# Mutating a nanobody against KhpA

The target was the RNA-binding protein KhpA from an Acidobacteriota bacterium.

Target sequence: MSRSRDVVEVIAQTLADRADNVTVAERDGGDVTHIELSTAGHDLGRMIGRQGRTAAAIRTLAELAESDERRVSVDIVDTP

Starting nanobody, numbered sequentially along the chain: EVQLVESGGGLVQAGGSLRLSCVASGIGYEILIMAWYRQPPGNERDWVATIVAKMTLYADSVKGRFTVSRDNAKNTLYLQMNSLEPEDTATYYCWDVLEDIWGQGTLVTVSS

All structures here were computed models of the nanobody with its target, and all binding outcomes were predictions drawn from them, not measurements.

## I33→F/L57→F/L98→I

The mutant I33→F/L57→F/L98→I gave a large predicted gain over the starting nanobody and became the parent. In CDR1, I33 had touched target I11, and F33 extended to T14 and L61 as well. In CDR2, F57 kept the leucine's contacts with target R3 and V7 and added A65. In CDR3, L98 had only grazed the target, whereas I98 settled against target T54.

The pose shifted, bringing binder V52 onto target V7 and binder V97 onto target T60. The aromatic rings probably covered more of these largely nonpolar helices, although the gain could not be divided among the mutations.

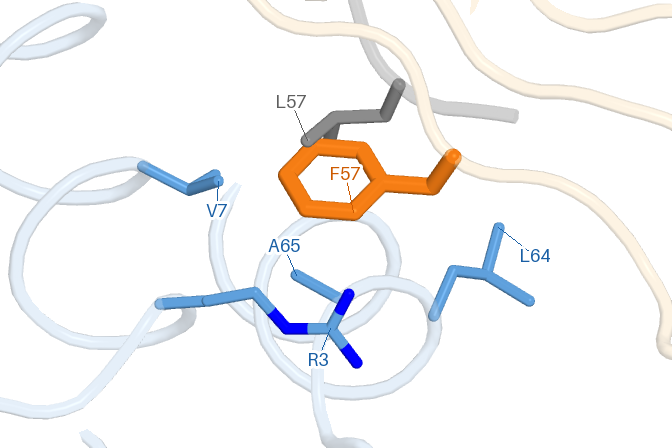
Binder L57→F beside target R3, V7, L64 and A65, with the old side chain in gray, the new one in orange and target residues in blue. Throughout, dashed lines are the polar contacts of just the one model drawn; only those that persist from model to model count as bonds in the text.

## M55→R

M55→R, in CDR2, was predicted to diminish binding sharply. Methionine had lain across target D6, V7 and V10, but arginine retained only V10, and binder V52 lost target V7. No salt bridge to target D6 appeared, so the mutation seemed to give up nonpolar contact without putting its charge to use.

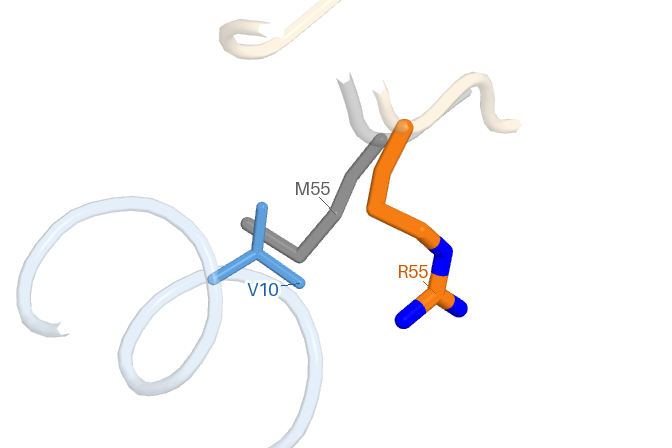
Binder M55→R with target V10, the old binder overlaid on the new pose.

## M55→Y

With M55→Y, the design scored far below the parent. Tyrosine, like arginine, touched target V10 and let go of D6 and V7. Since tyrosine is neutral, charge could not explain both losses. The site more likely preferred an aliphatic side chain to a rigid ring or a polar tip.

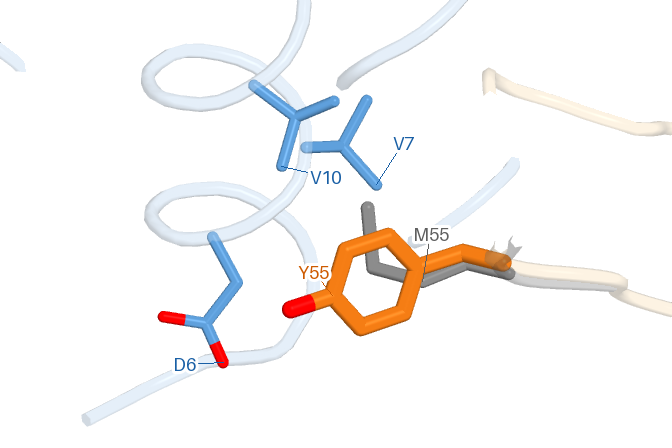
Binder M55→Y with target D6, V7 and V10.

## F33→Y/M55→D/F57→M

F33→Y/M55→D/F57→M brought a large predicted loss, and the mutant could not be placed reliably on the target. It added a hydroxyl to the ring that had met target I11, T14 and L61, introduced a negative charge near target D6, and removed the ring beside target R3, V7 and A65. Any of these could have contributed.

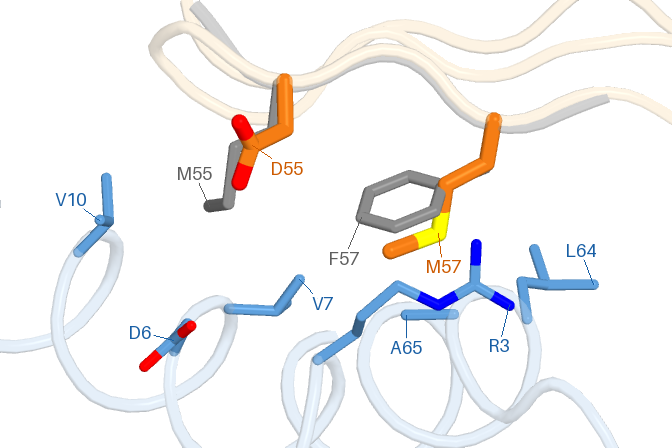
Binder F57→M and M55→D, overlaid on the parent's pose, with target R3, D6, V7, V10, L64 and A65.

## E30→S/F33→I/F57→L/I98→L

The combination E30→S/F33→I/F57→L/I98→L ranked much lower than the parent. Neither residue at binder position 30 made a lasting contact, and the other mutations restored the starting residues. I33 reached only target I11, L57 held V7 and A65 but missed R3, and L98 merely brushed the surface.

In the shifted pose, binder T50 gained target L61, but binder V52 lost target V7, and binder W95 and V97 both left target T60. This supported the value of F33, F57 and I98 as a set.

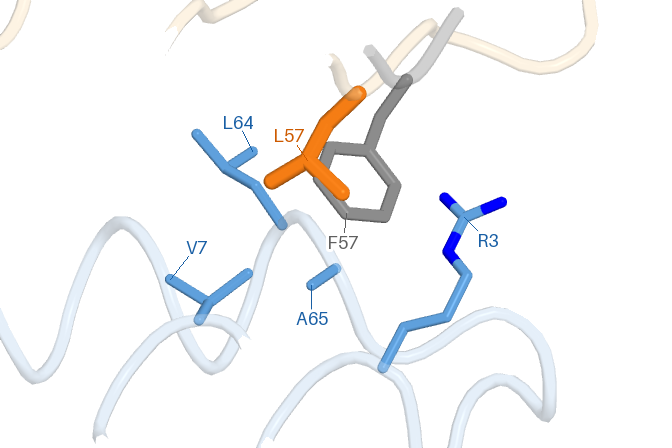
Binder F57→L with target R3, V7, L64 and A65.

## F57→M

On its own, F57→M was expected to hurt binding badly. Methionine touched the same target residues as phenylalanine: R3, V7 and A65. Elsewhere, binder V52 gained target L61 and binder V97 lost target T60. These modest changes did not explain so large a loss. Perhaps a flat, rigid ring filled the site better than a flexible chain.

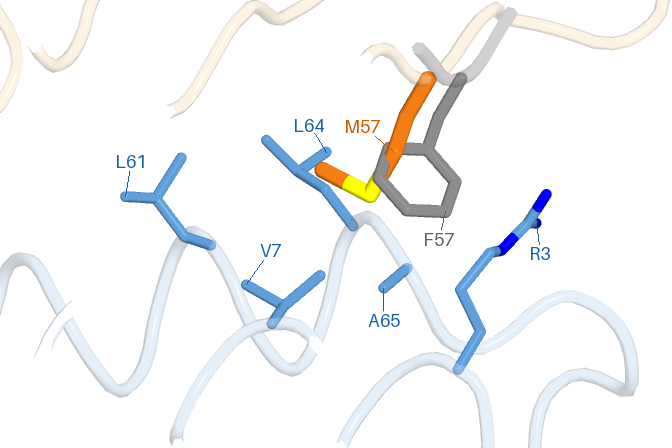
Binder F57→M with target R3, V7, L61, L64 and A65.

## I98→V

I98→V scored below the parent. Valine is isoleucine shortened by one carbon, and it only skimmed target T54 and A57, where isoleucine had rested firmly on T54. A new contact between binder V52 and target L61 did not compensate. With leucine also making little contact here, both reach and branching probably mattered.

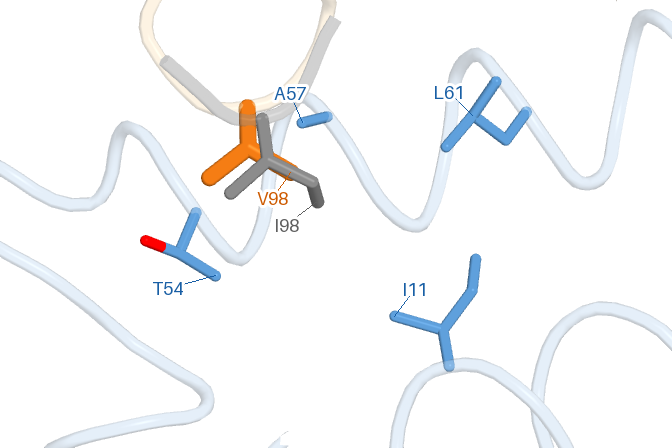
Binder I98→V with target I11, T54, A57 and L61.

## V52→P/A53→N/W95→T

For V52→P/A53→N/W95→T, the prediction was a large loss. P52 kept target I11 but lost V7, and the small T95 gave up tryptophan's contact with target T60. N53, replacing an alanine that had hardly reached target V10, formed a hydrogen bond with target T14.

Binder F33 and T50 gained target L15 and L61, respectively, while binder K63 came near the likewise positive target R3. The lost nonpolar contacts and this repulsion may have outweighed the additions.

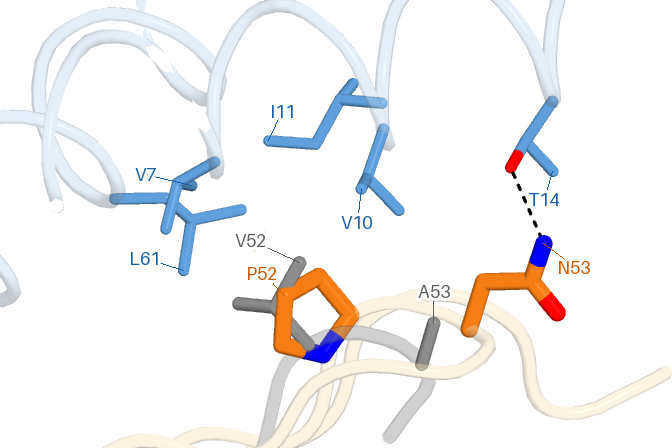
Binder V52→P and A53→N with target V7, V10, I11, T14 and L61.

## F57→G

F57→G ranked far lower than the parent and yielded no trustworthy complex. Glycine removed the whole side chain that had spanned target R3, V7 and A65, and it also makes a backbone more flexible. Together with the methionine result, this suggested that the ring anchored the interface.

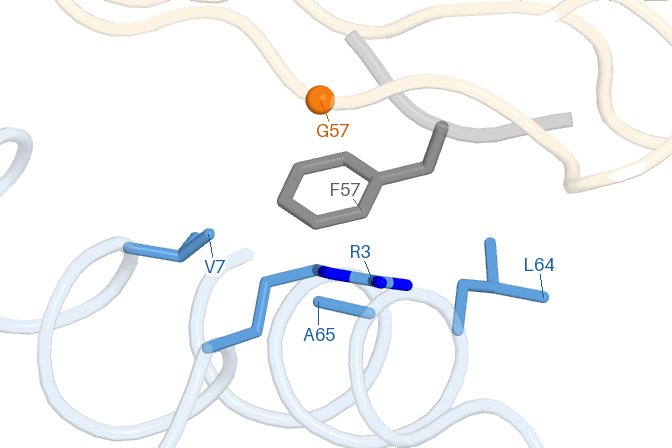
Binder F57→G with target R3, V7, L64 and A65.

## F33→W/M55→W/F57→L/W95→L

F33→W/M55→W/F57→L/W95→L was predicted to diminish binding greatly, and its placement was uncertain. The tryptophans may have crowded the sites beside target I11 and V10, while the leucines removed rings that had met target V7 and T60. Keeping every side chain hydrophobic was not enough, presumably because shape mattered too.

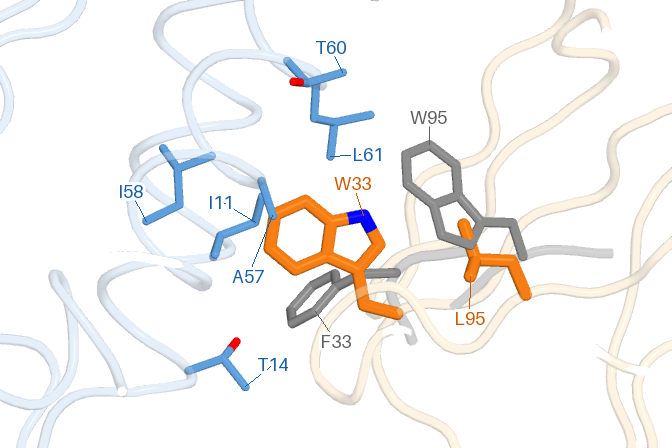
Binder F33→W and W95→L with target I11, T14, A57, I58, T60 and L61.

## L32→E/M55→W/F57→L/I98→Q

The mutant L32→E/M55→W/F57→L/I98→Q scored well below the parent, without a dependable binding arrangement. Glutamate replaced a leucine that had lightly touched target T14, and polar glutamine replaced the isoleucine on target T54. Positions 55 and 57 again carried tryptophan and leucine, making that pair suspect without establishing it as the cause.

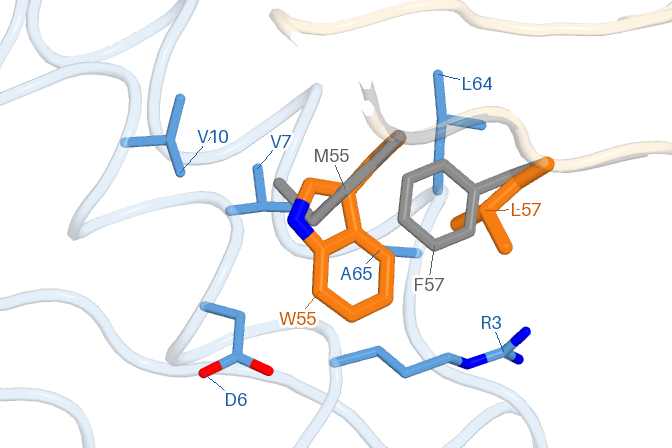
Binder F57→L and M55→W, overlaid on the parent's pose, with target R3, D6, V7, V10, L64 and A65.

## T50→V/V52→Y/A53→N/V97→F

A large predicted loss followed T50→V/V52→Y/A53→N/V97→F, and the modelling settled on no convincing complex. Binder T50 and A53 had made only marginal contacts. Binder V52, however, had fitted against target V7 and I11, and binder V97 against target A57, T60 and L61. Replacing these compact valines with rings may have held the surfaces apart.

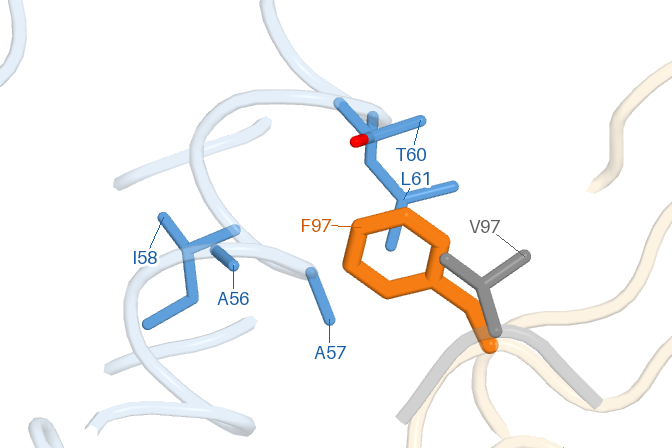
Binder V97→F, overlaid on the parent's pose, with target A56, A57, I58, T60 and L61.

## L32→A/F33→Y/A53→I/V97→N

L32→A/F33→Y/A53→I/V97→N was expected to hurt binding severely, and its position on the target was unresolved. Binder positions 32 and 53 had been peripheral, whereas F33 and V97 had both touched target L61. A hydroxyl and an amide near that leucine could have shed water without finding hydrogen-bond partners, though neither was tested alone.

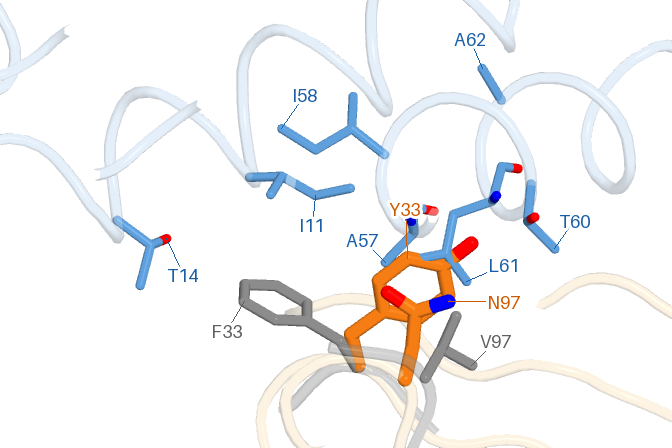
Binder F33→Y and V97→N, overlaid on the parent's pose, with target I11, T14, A57, I58, T60, L61 and A62.

## V52→E

The single mutation V52→E ranked far below the parent and left no credible pose. Valine had nestled against target V7 and I11, which offer a carboxylate no partner. The cost of burying a charge was the likely explanation. Mutants carrying proline or tyrosine here had also scored poorly, consistent with a site suited to valine.

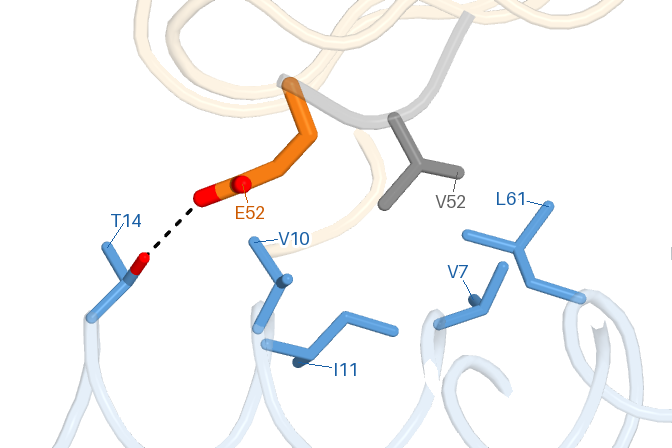
Binder V52→E with target V7, V10, I11, T14 and L61.

## L32→T/T50→N/V97→F

L32→T/T50→N/V97→F produced a steep predicted loss. T32 stayed at the fringe of target T14, and N50 made firmer contact with target L61. F97 kept target A57 and L61 but lost T60.

The pose moved: binder W95 gained target R53 and A57, and binder F57 gained target L61. Meanwhile, binder V52, M55 and F57 lost target V7, D6 and R3, respectively. The bulkier F97 may have tilted CDR2 away from the target's first helix.

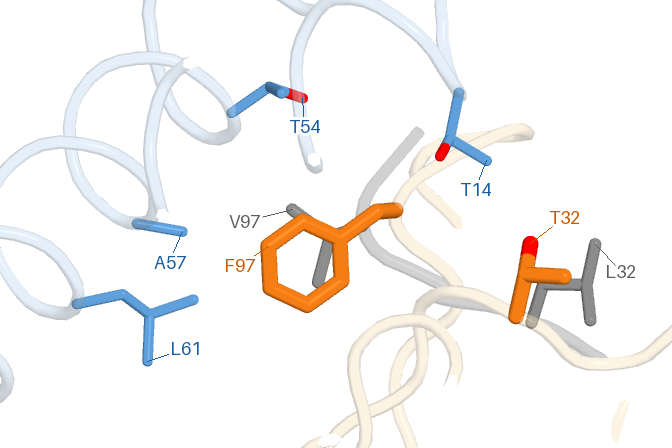
Binder V97→F and L32→T with target T14, T54, A57 and L61, the old binder overlaid on the new pose.

## T50→I

T50→I was predicted to boost binding, and this mutant became the parent. Threonine, in CDR2, had scarcely reached target L61 and L64, whereas isoleucine lay against both and against A65. It kept the branched shape while trading a hydroxyl for a longer hydrocarbon arm, which probably filled a nonpolar gap. Because it changed alone, this position could be credited with the gain.

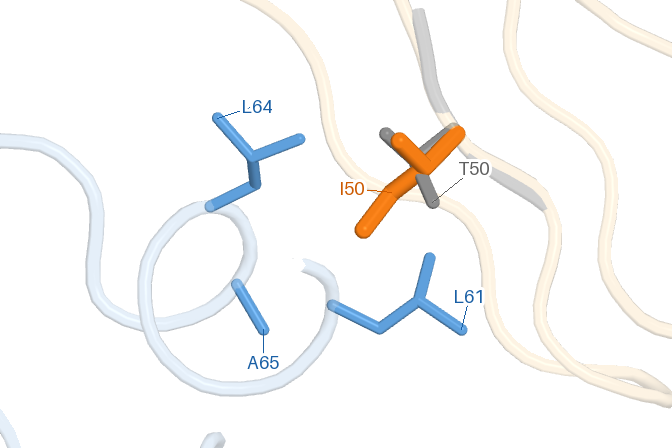
Binder T50→I with target L61, L64 and A65.

## E30→K/L32→Y/A53→R/M55→L

E30→K/L32→Y/A53→R/M55→L scored above the I50 parent and replaced it. K30 stayed clear of the target, as the glutamate had. Y32 turned a glancing contact with target T14 into a firm one. Binder R53 reached much farther than alanine, lying along target V10 and T14 and hydrogen-bonding to T14. L55 preserved methionine's contacts with target D6, V7 and V10, which arginine and tyrosine had not done.

In addition, binder F33 gained target L15, binder V52 gained target V10, and binder I98 gained target A57. Fuller coverage around target V10 and T14 plausibly helped, but no mutation was isolated.

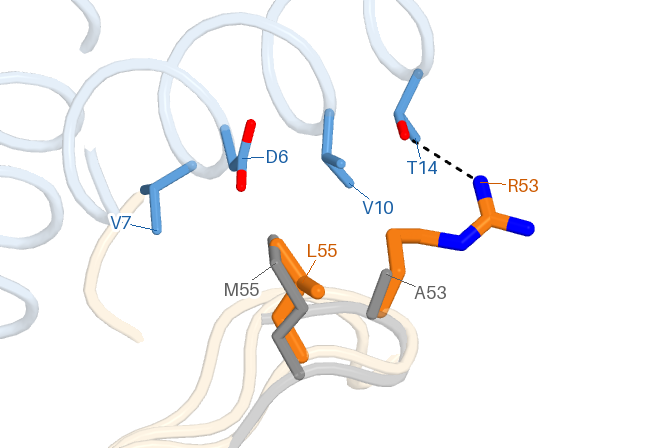
Binder M55→L and A53→R with target D6, V7, V10 and T14.

## Y32→W/F57→D/Y58→L

Y32→W/F57→D/Y58→L ranked much lower than the new parent. W32 maintained contact with target T14, and L58 lost only tyrosine's faint touch on target S67. The biggest change was at binder position 57, where aspartate left target V7, just brushed R3, L64 and A65, and formed no salt bridge with R3. Given the earlier single mutations there, the missing ring was the likeliest cause.

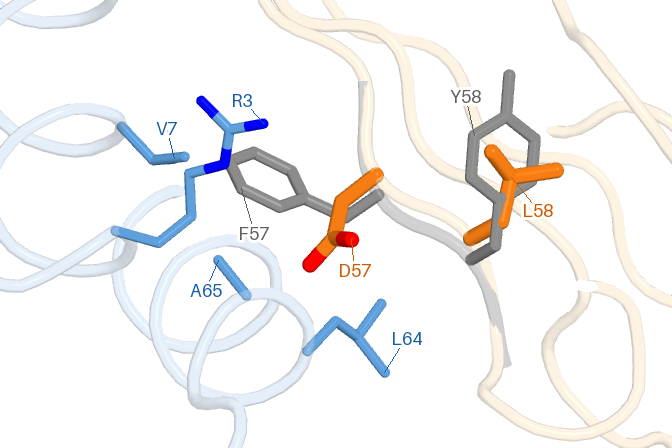
Binder F57→D and Y58→L with target R3, V7, L64 and A65.

## F57→R

F57→R led to a large predicted loss. Arginine kept target A65 and hydrogen-bonded to the backbone of target L64 and E66, but it lost V7 and placed its positive charge near target R3. Binder F33 also lost target L15. The hydrogen bonds apparently could not offset the repulsion and the loss of the nonpolar ring.

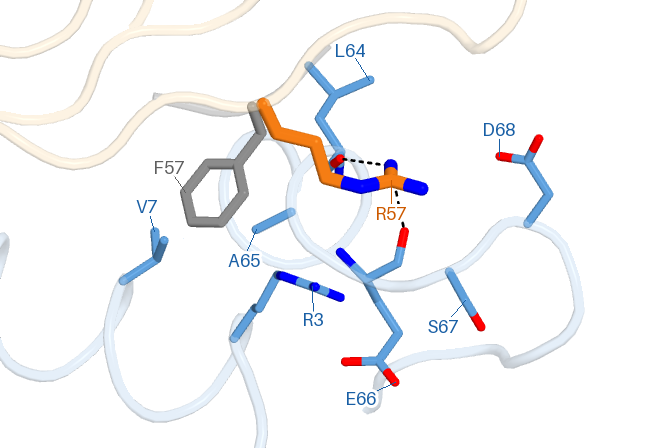
Binder F57→R with target R3, V7, L64, A65, E66, S67 and D68.

## The resulting nanobody

The best design carried E30→K/L32→Y/I33→F/T50→I/A53→R/M55→L/L57→F/L98→I. It ranked far higher than the starting nanobody, and its interface was predicted with confidence.

Final sequence: EVQLVESGGGLVQAGGSLRLSCVASGIGYKIYFMAWYRQPPGNERDWVAIIVRKLTFYADSVKGRFTVSRDNAKNTLYLQMNSLEPEDTATYYCWDVIEDIWGQGTLVTVSS

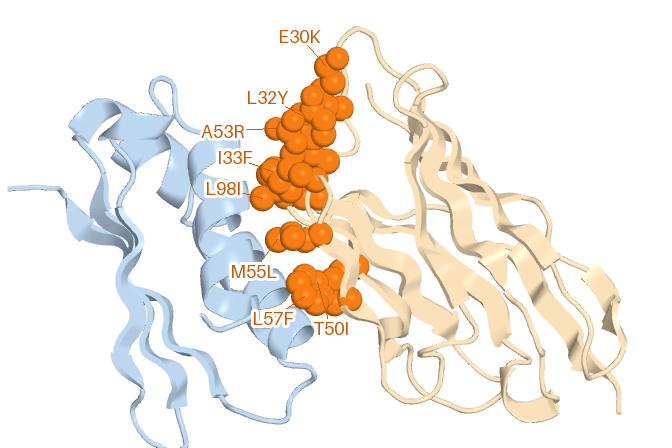
The whole final complex, with the target in pale blue, the binder in pale orange and side chains that differ from the start as orange spheres.

## What the predictions favored on KhpA

The predictions favored close, mostly nonpolar coverage of the target's helices. The best-supported choices were binder F57, against target R3, V7 and A65, and binder I50, against target L61, L64 and A65. Compact valines suited binder position 52, against target V7, V10, I11 and L61, and position 97, against target A57, T60 and L61. Binder position 55 favored leucine or methionine across target D6, V7 and V10, and position 98 favored isoleucine near target T54 and A57.

Other choices were supported only in combination. Binder F33 covered target I11, T14 and L15, and binder W95 met target T60. Around target T14, binder Y32 added contact and binder R53 added a hydrogen bond. Framework W47, against target L64 and S67, was never varied, nor was binder D60, which sat near the likewise negative target E69.

The predictions argued against replacing the ring at binder position 57, shortening position 98, or introducing charge at positions 52, 55 or 57. Mutants with rings at positions 52, 55 or 97 also all ranked lower. New hydrogen bonds accompanied a predicted gain only where the nonpolar contacts were preserved.